Side-chain choices for a nanobody against a DUF1320 protein

The target was a DUF1320 domain-containing protein from Pseudomonadaceae.

Target sequence: MSYATYQNYLDEFGTDDVPEDGESRIPRAIEKSSRLADSYIRAGGLATPLVDELAIGDIRGHVLDIARYYAWSDNPGDELRKRYEDATRWFEGLASGRNRLQTSEQSSVKTGFHNVRIIRS

The binder was a nanobody, a single antibody domain with three variable loops, CDR1 to CDR3.

Starting sequence: EVQLVESGGGLVQPGGSLTLSCAASGFSISNYIMAWYRQAPGKKRELVAGILPLDIKDYMDSVKGRFTISRDNAKNSVYLQMNSLRAEDTAVYYCAAFSFKSIGDYDYWGQGTLVTVSS

Predicted complex (target, then binder):
């Protein structure tokens, strides 16, 4: 399961930010970064895969930053490494509770009742 | 050559405990997501527990509070402490390593170790 598409990568970074063999490498890189994201999401106490589009939107940019680092891993350079580290640190914050995901149900005062949130709310 | 070798499986009574070990060779586990999966007869393989390089851990809901994953980078090994075992924990348990550092690195799987929980 992946939180981003190859087209999302191209839209984010441009069609010239594609490594050799990118049509193969980038989808694999996105899958790997999405698996990493799932590990952090579960560590933060949330179910995976995410299905809430607002929650997916919160993480898509980070997933793409990590995927680009993976796709260029032979020679990523300092900028890609810094973005990878920043994205990874953000996911660590999700596990620690320092960062939070947006959800369609986040604004509801009934949020403590996600399994029973339909009850009289 | 790369290997993941599981050990520690066996027959145990309900409520009992086992410790599974996974010894890695041919690569360093420090840069991998290490995980335990299990597969019961006739069922899909499912994630049991995972551990990231900074020892951030995750568990499937049914094992939370009963199972603990850990890693020892110096011994290049991963462990699963299983307590309060139940019949539904009966499965072949697999160690897995998922690359996240380089796109060219493969994911690896062990051969599995059988855990049977039966009275």
């Amino acid at each position: 399961m992946s939180y981003a598409t190859y087209q999302n990568y191209l839209d984010e970074f441009g069609t010239d930010d594609v490594p050799e063999d990118g049509e193969s490498r980038i989808p694999r890189a996105i899958e790997k970064s999405s698996r990493l994201a799932d590990s952090y999401i579960r560590a933060g106490g949330l179910a995976t895969p995410l299905v809430d589009e607002l929650a997916i939107g919160d993480i898509r940019g980070h997933v793409l930053d990590i995927a680009r680092y993976y796709a260029w891993s032979d020679n990523p350079g300092d900028e890609l490494r810094k973005r990878y580290e920043d994205a990874t640190r953000w996911f660590e914050g999700l596990a620690s509770g320092r960062n939070r995901l947006q959800t369609s149900e986040q604004s509801s005062v009934k949020t403590g009742f996600h399994n029973v949130r339909i009850i009289r709310s | 050559e790369v290997q993941l070798v599981e050990s520690g499986g066996g027959l145990v009574q309900p409520g009992g405990s086992l410790t599974l070990s996974c010894a890695a060779s041919g690569f360093s586990i420090s840069n991998y997501i290490m995980a335990w999966y299990r597969q019961a007869p006739g069922k899909k393989r499912e994630l049991v527990a995972g551990i990231l390089p900074l020892d951030i851990k995750d568990y499937m809901d049914s094992v939370k509070g009963r199972f603990t994953i850990s890693r020892d980078n110096a011994k290049n090994s991963v462990y699963l402490q299983m307590n309060s075992l139940r019949a539904e924990d009966t499965a072949v348990y697999y160690c897995a390593a998922f690359s996240f550092k380089s796109i060219g690195d493969y994911d690896y799987w062990g051969q599995g170790t059988l855990v049977t929980v039966s009275s």

The site was mostly helical. It included a basic stretch bearing Arg25, Arg28, Lys32, Arg35 and Arg42, nonpolar surface from Leu36, Tyr40, Ala43 and Tyr70, and the acidic Glu92. Numbering here is sequential along each chain and follows no antibody scheme.

All structures and outcomes were computed rather than measured, with each change judged by how a structure prediction model scored the interface. Every step altered the best design so far, called the parent, and was compared with it.

The first step, Ser102Gly in CDR3, reduced predicted binding. Glycine removes a hydroxyl group and loosens the backbone, but neither the starting design nor the variant could be placed reliably on the target, so contacts could not explain the result. Ser102 stayed.

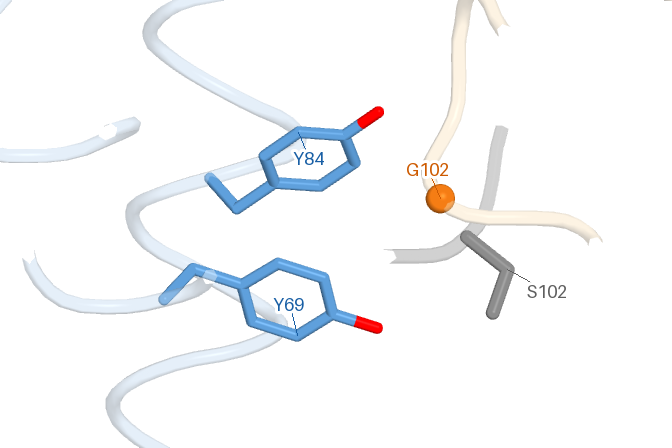
Ser102Gly near target Tyr69 and Tyr84, with the parent overlaid on the variant's pose, the old side chain gray, the new residue orange and target residues blue. Dashes in these pictures mark polar contacts in a single prediction; only those that persist from model to model count as bonds in the text.

Asp107Tyr, also in CDR3, was inferior by the score and was dropped. It exchanged a small acid for a large aromatic ring. The binder's position remained uncertain, leaving no dependable partner for either residue.

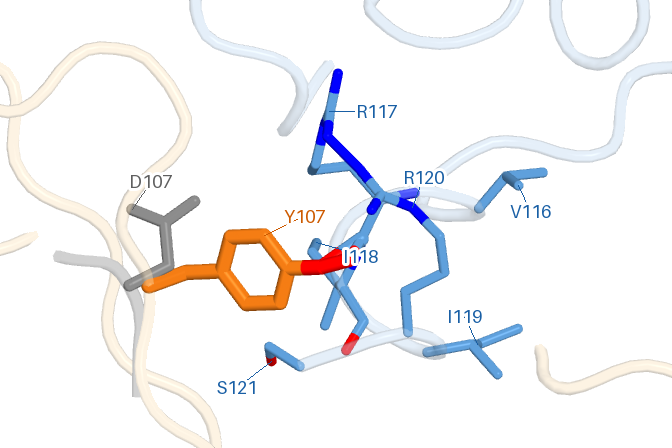
Asp107Tyr beside target Val116 to Ser121, with the parent overlaid on the variant's pose.

In CDR2, Leu52Pro was predicted to diminish binding, and leucine was retained. Proline restricts the backbone and lacks an amide hydrogen, which may have disturbed the loop, although neither model was reliable enough to show this.

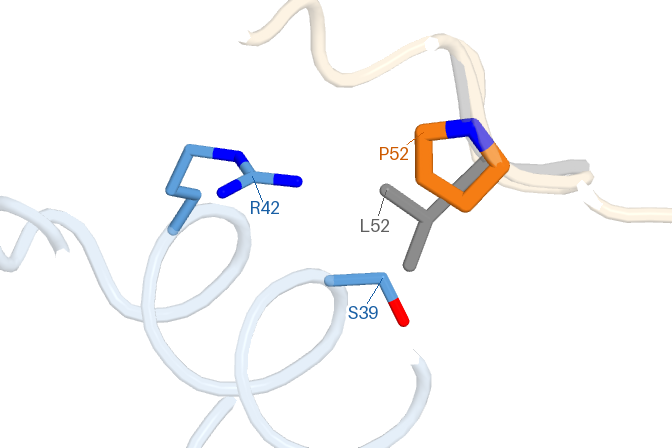
Leu52Pro near target Ser39 and Arg42, with the parent superimposed on the variant's pose.

Ser99Arg and Phe100Arg, made together in CDR3, reduced predicted binding and were discarded. Added positive charge would plausibly suit a basic site poorly, but the binding arrangement was unresolved, and the effects of the two replacements could not be separated.

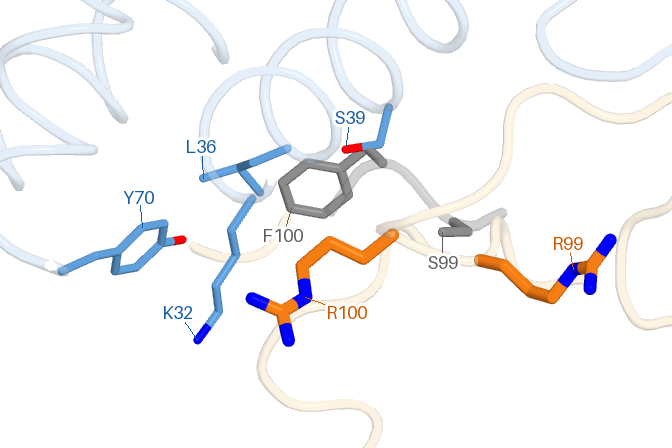
Ser99Arg and Phe100Arg with target Lys32, Leu36, Ser39 and Tyr70, the parent overlaid on the variant's pose.

Gly104Asp in CDR3 improved predicted binding and gave a new parent. The binder now took up a credible position, with Asp104 forming a salt bridge to target Arg25. Glycine has no side chain to offer, so the gain may have come from reaching the target, from steadying the loop, or both.

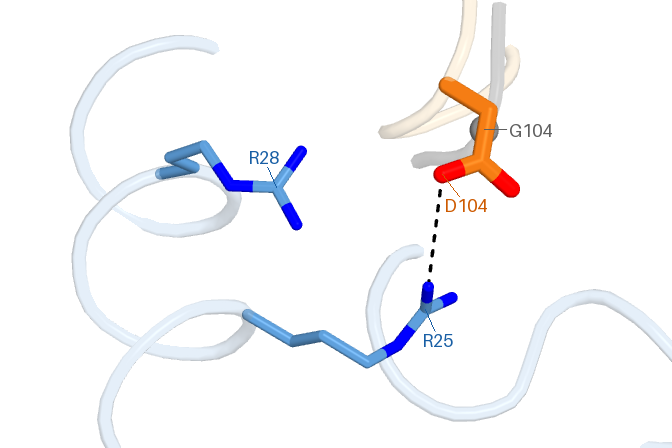
Gly104Asp with target Arg25 and Arg28.

Ile56Asn in CDR2 was predicted to diminish binding greatly. Ile56 had rested against target Tyr40, and with asparagine the complex lost its well-defined arrangement. The two side chains are similar in size, which suggested that the tyrosine ring needed a nonpolar partner. Ile56 was kept.

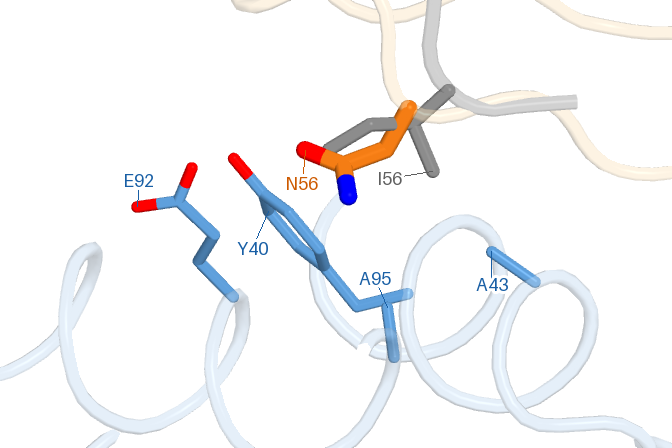
Ile56Asn with target Tyr40, Ala43, Glu92 and Ala95.

Leu54Lys, in the same loop, was superior by the score and was carried forward. Leucine had only grazed target Glu92, whereas lysine lay against it and formed a salt bridge. Elsewhere, binder Ile56 also reached Glu92, Ile103 met target Tyr70 while losing a backbone hydrogen bond to target Arg28, and Asp104 gained a hydrogen bond to target Ser73. A polar residue probably suited this acidic neighborhood better than leucine.

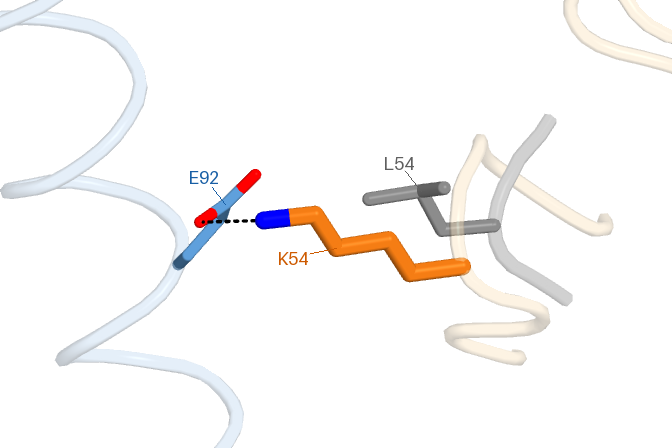
Leu54Lys beside target Glu92.

With Lys54Ser, predicted binding was essentially unchanged, so lysine stayed. Serine made no lasting contact with the target. The contacts of binder Ile56, Asp104 and Asp107 with target Glu92, Ser73 and Lys32, respectively, also disappeared, while binder Phe100 gained one with target Leu36. The lysine's salt bridge thus appeared dispensable, and the preceding gain may have owed more to removing a poorly buried leucine.

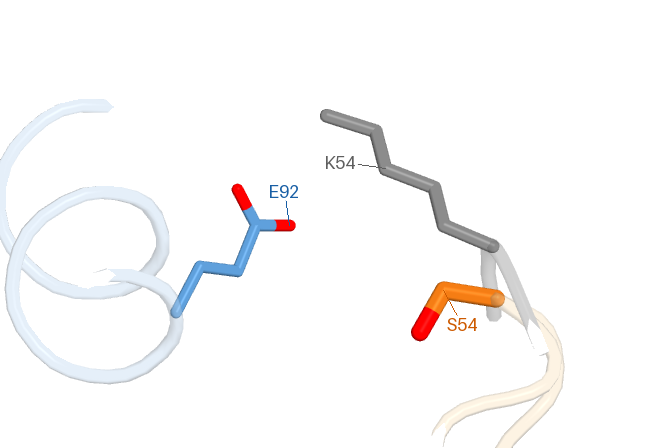
Lys54Ser beside target Glu92.

Pairing Leu52Arg in CDR2 with Phe98Tyr in CDR3 sharply reduced predicted binding, and neither was kept. In the parent, Leu52 had lain against target Ser39 and Tyr40, and Phe98 against target Arg35. The variant could not be positioned with confidence. A long cation near a basic helix and an extra hydroxyl on a packed ring were both possible causes.

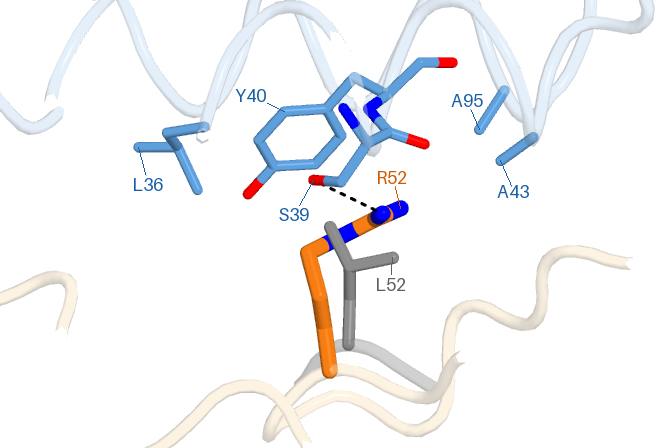
Leu52Arg with target Leu36, Ser39, Tyr40 and Ala43.

Phe100Leu in CDR3 was predicted to boost binding and entered the parent. Phenylalanine had made backbone hydrogen bonds to target Tyr70 and Tyr84. Leucine kept only the latter but packed against target Leu36, while binder Ser99 lost a hydrogen bond to target Lys32. The fit of a smaller, branched hydrocarbon seemed to outweigh the lost bonds.

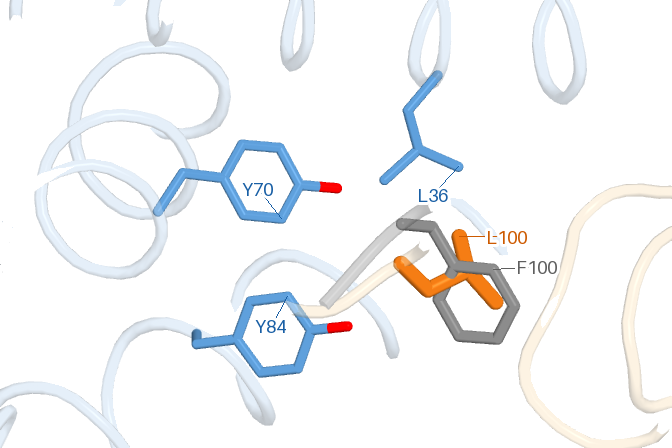
Phe100Leu with target Leu36, Tyr70 and Tyr84.

Asp58Leu in CDR2 was far inferior by the score. Aspartate had sat against target Arg42 and Ala43 and formed a salt bridge with the arginine, and without it no reliable complex emerged. Leucine has a similar branched shape but no charge, so this ion pair probably mattered much more than the one at position 54. Asp58 remained.

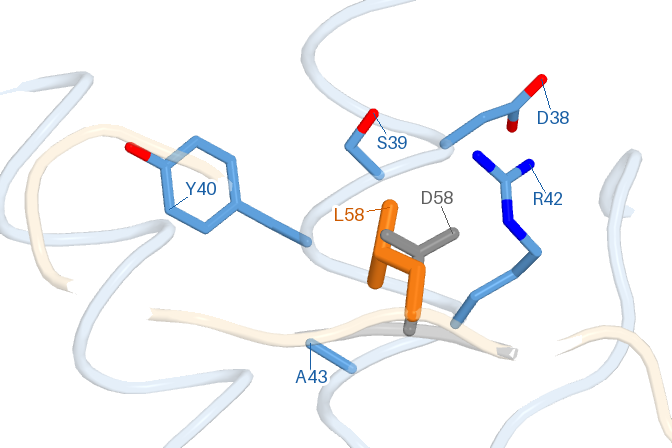
Asp58Leu near target Tyr40, Arg42 and Ala43, with the variant overlaid on the parent's pose.

Leu52Asn in CDR2 and Ile103Leu in CDR3 together improved predicted binding, and both were carried forward. Where Leu52 had packed against target Ser39 and Tyr40, Asn52 hydrogen-bonded to Ser39 and touched Leu36. Ile103 had contacted target Arg28, Ala29, Lys32 and Tyr70, whereas Leu103 lay against Arg25 and Ala29 and made a backbone hydrogen bond to Arg28.

The effects spread further. Binder Ile33 in CDR1 shifted from target Leu36 to Arg35, which also gained packing from Leu100 and a backbone hydrogen bond from Ser99, and binder Lys54 parted from target Glu92. An amide is a natural partner for a serine hydroxyl, but in so broad a rearrangement neither replacement could take the credit alone.

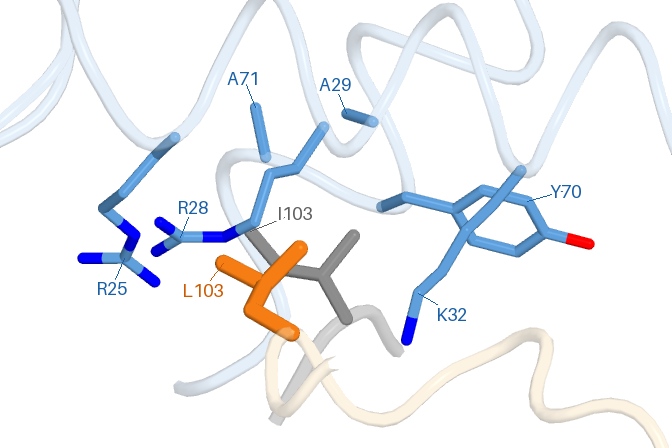
Ile103Leu with target Arg25, Arg28, Ala29, Lys32 and Tyr70.

Asp104Trp in CDR3 was superior by the score and was adopted. In this parent the aspartate no longer held any steady contact, while tryptophan lay against target Ser24 and Arg28. A broad aromatic ring can cover an arginine's hydrocarbon stem or its flat charged end, which may explain why a basic patch favored it over an unengaged acid.

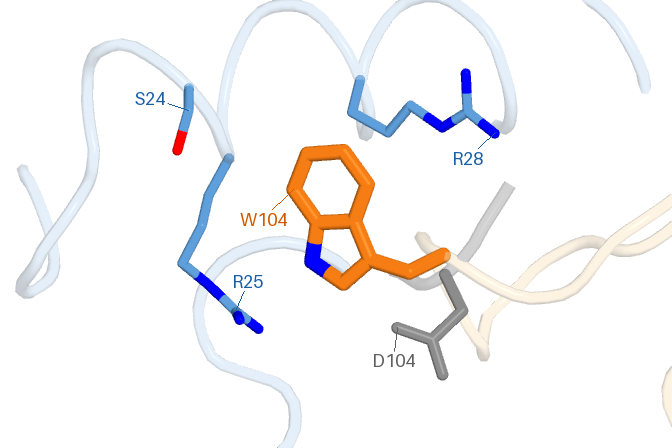
Asp104Trp with target Ser24, Arg25 and Arg28.

Combining Ile56Phe in CDR2 with Ser99Glu in CDR3 was predicted to diminish binding, so the parent stood. Phe56 kept the contact with target Tyr40 and added Ala43, Glu92 and Ala95, while binder Asp58 lost touch with Ala43 and Asn52 gained Tyr40. Glu99 preserved the backbone hydrogen bond to target Arg35, but serine's hydrogen bond to target Lys32 gave way to backbone bonds from Glu99 and Ser102. More contacts did not mean a better prediction, and they did not reveal which replacement was costly.

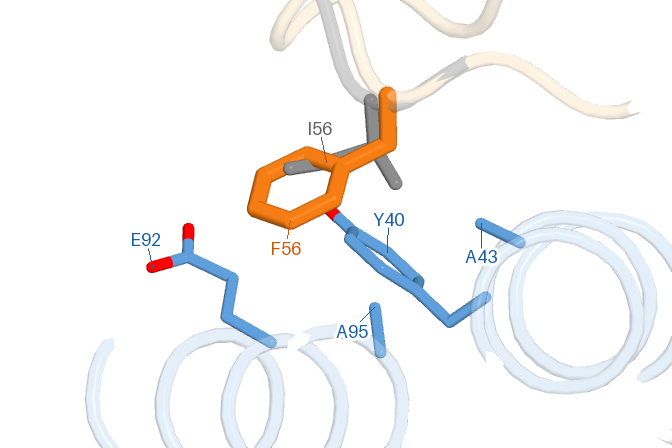
Ile56Phe with target Tyr40, Ala43, Glu92 and Ala95.

Leu100His in CDR3 reduced predicted binding and was set aside. Leucine had nestled among target Arg35, Leu36 and Tyr70, and histidine missed Arg35. Binder Lys101 also lost contact with target Ser73, although Ile33 regained Leu36. A flat, polar ring probably filled this space less well than leucine.

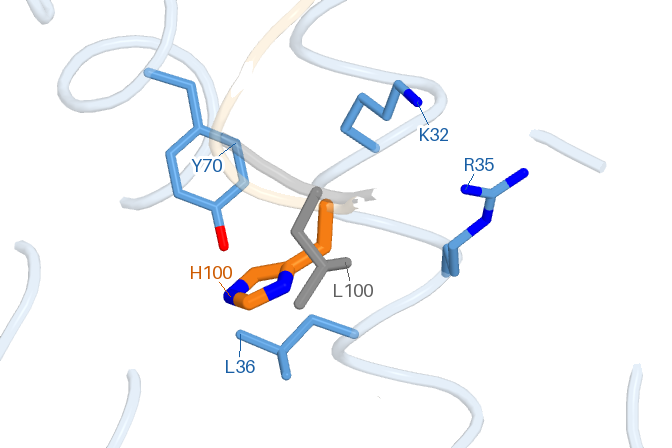
Leu100His with target Lys32, Arg35, Leu36 and Tyr70.

Lys57Trp in CDR2 with Leu100Phe in CDR3 was far inferior by the score, and both were rejected. Position 57 only brushed target Ala43 with either side chain. Phe100, like histidine, retained target Leu36 and Tyr70 but not Arg35, and binder Lys101 again left Ser73. This fitted a preference for leucine over rings at position 100, but the modest contact changes did not explain so large a drop, and the tryptophan may have contributed.

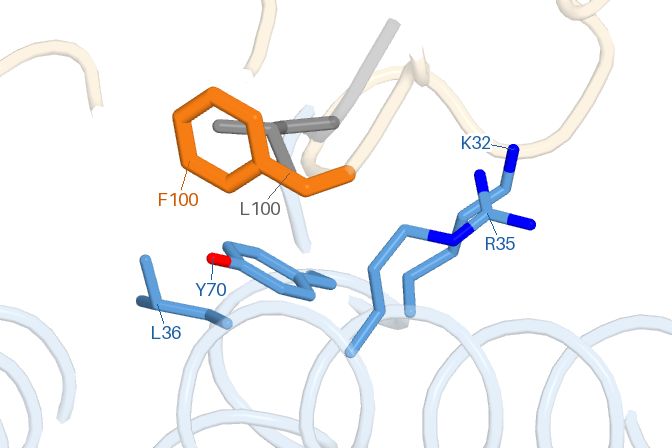
Leu100Phe with target Lys32, Arg35, Leu36 and Tyr70.

The best design overall was the one produced by the Asp104Trp step. Relative to the start it carried Leu52Asn, Leu54Lys, Phe100Leu, Ile103Leu and Gly104Trp. Its predicted binding was greatly improved, and its interface was modelled with confidence.

Final sequence: EVQLVESGGGLVQPGGSLTLSCAASGFSISNYIMAWYRQAPGKKRELVAGINPKDIKDYMDSVKGRFTISRDNAKNSVYLQMNSLRAEDTAVYYCAAFSLKSLWDYDYWGQGTLVTVSS

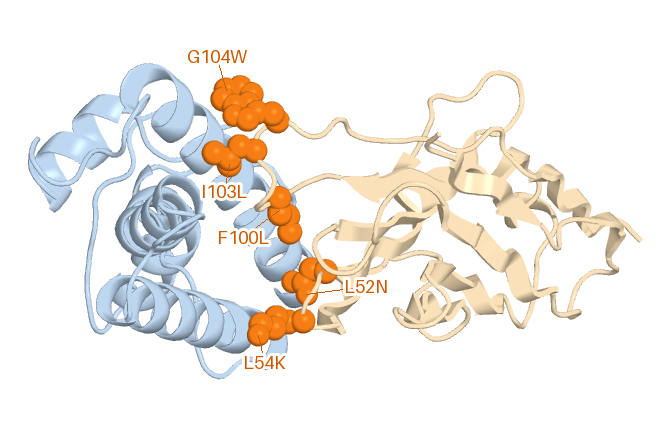
The whole final complex, with the target pale blue, the binder pale orange and side chains that differ from the start as orange spheres.

Taken together, the predictions favored a binder that packed along the target's arginine-rich stretch and paired charges selectively. In CDR2, the clearest preferences were a nonpolar residue such as isoleucine at 56, against target Tyr40, and aspartate at 58, against target Arg42, which framework Leu47 also touched. Position 54 did about equally well with lysine or serine. Asn52, bonded to target Ser39, was favored in combination with Leu103.

In CDR3, the predictions favored leucine at 100, among target Arg35, Leu36 and Tyr70, and tryptophan at 104, against target Ser24 and Arg28. Target Arg35 formed a hub, also receiving packing from binder Ile33 and Phe98, a backbone hydrogen bond from Ser99 and a salt bridge from Asp107, while binder Lys101 covered target Tyr70 and Ser73.

The predictions argued most strongly against a polar amide at binder position 56 and loss of the acid at 58. They also disfavored rings at 100 and, in the starting design, proline at 52, glycine at 102 and tyrosine at 107. Variants that added arginine at 52, or at 99 and 100, fared poorly too, although those replacements were tested only in pairs.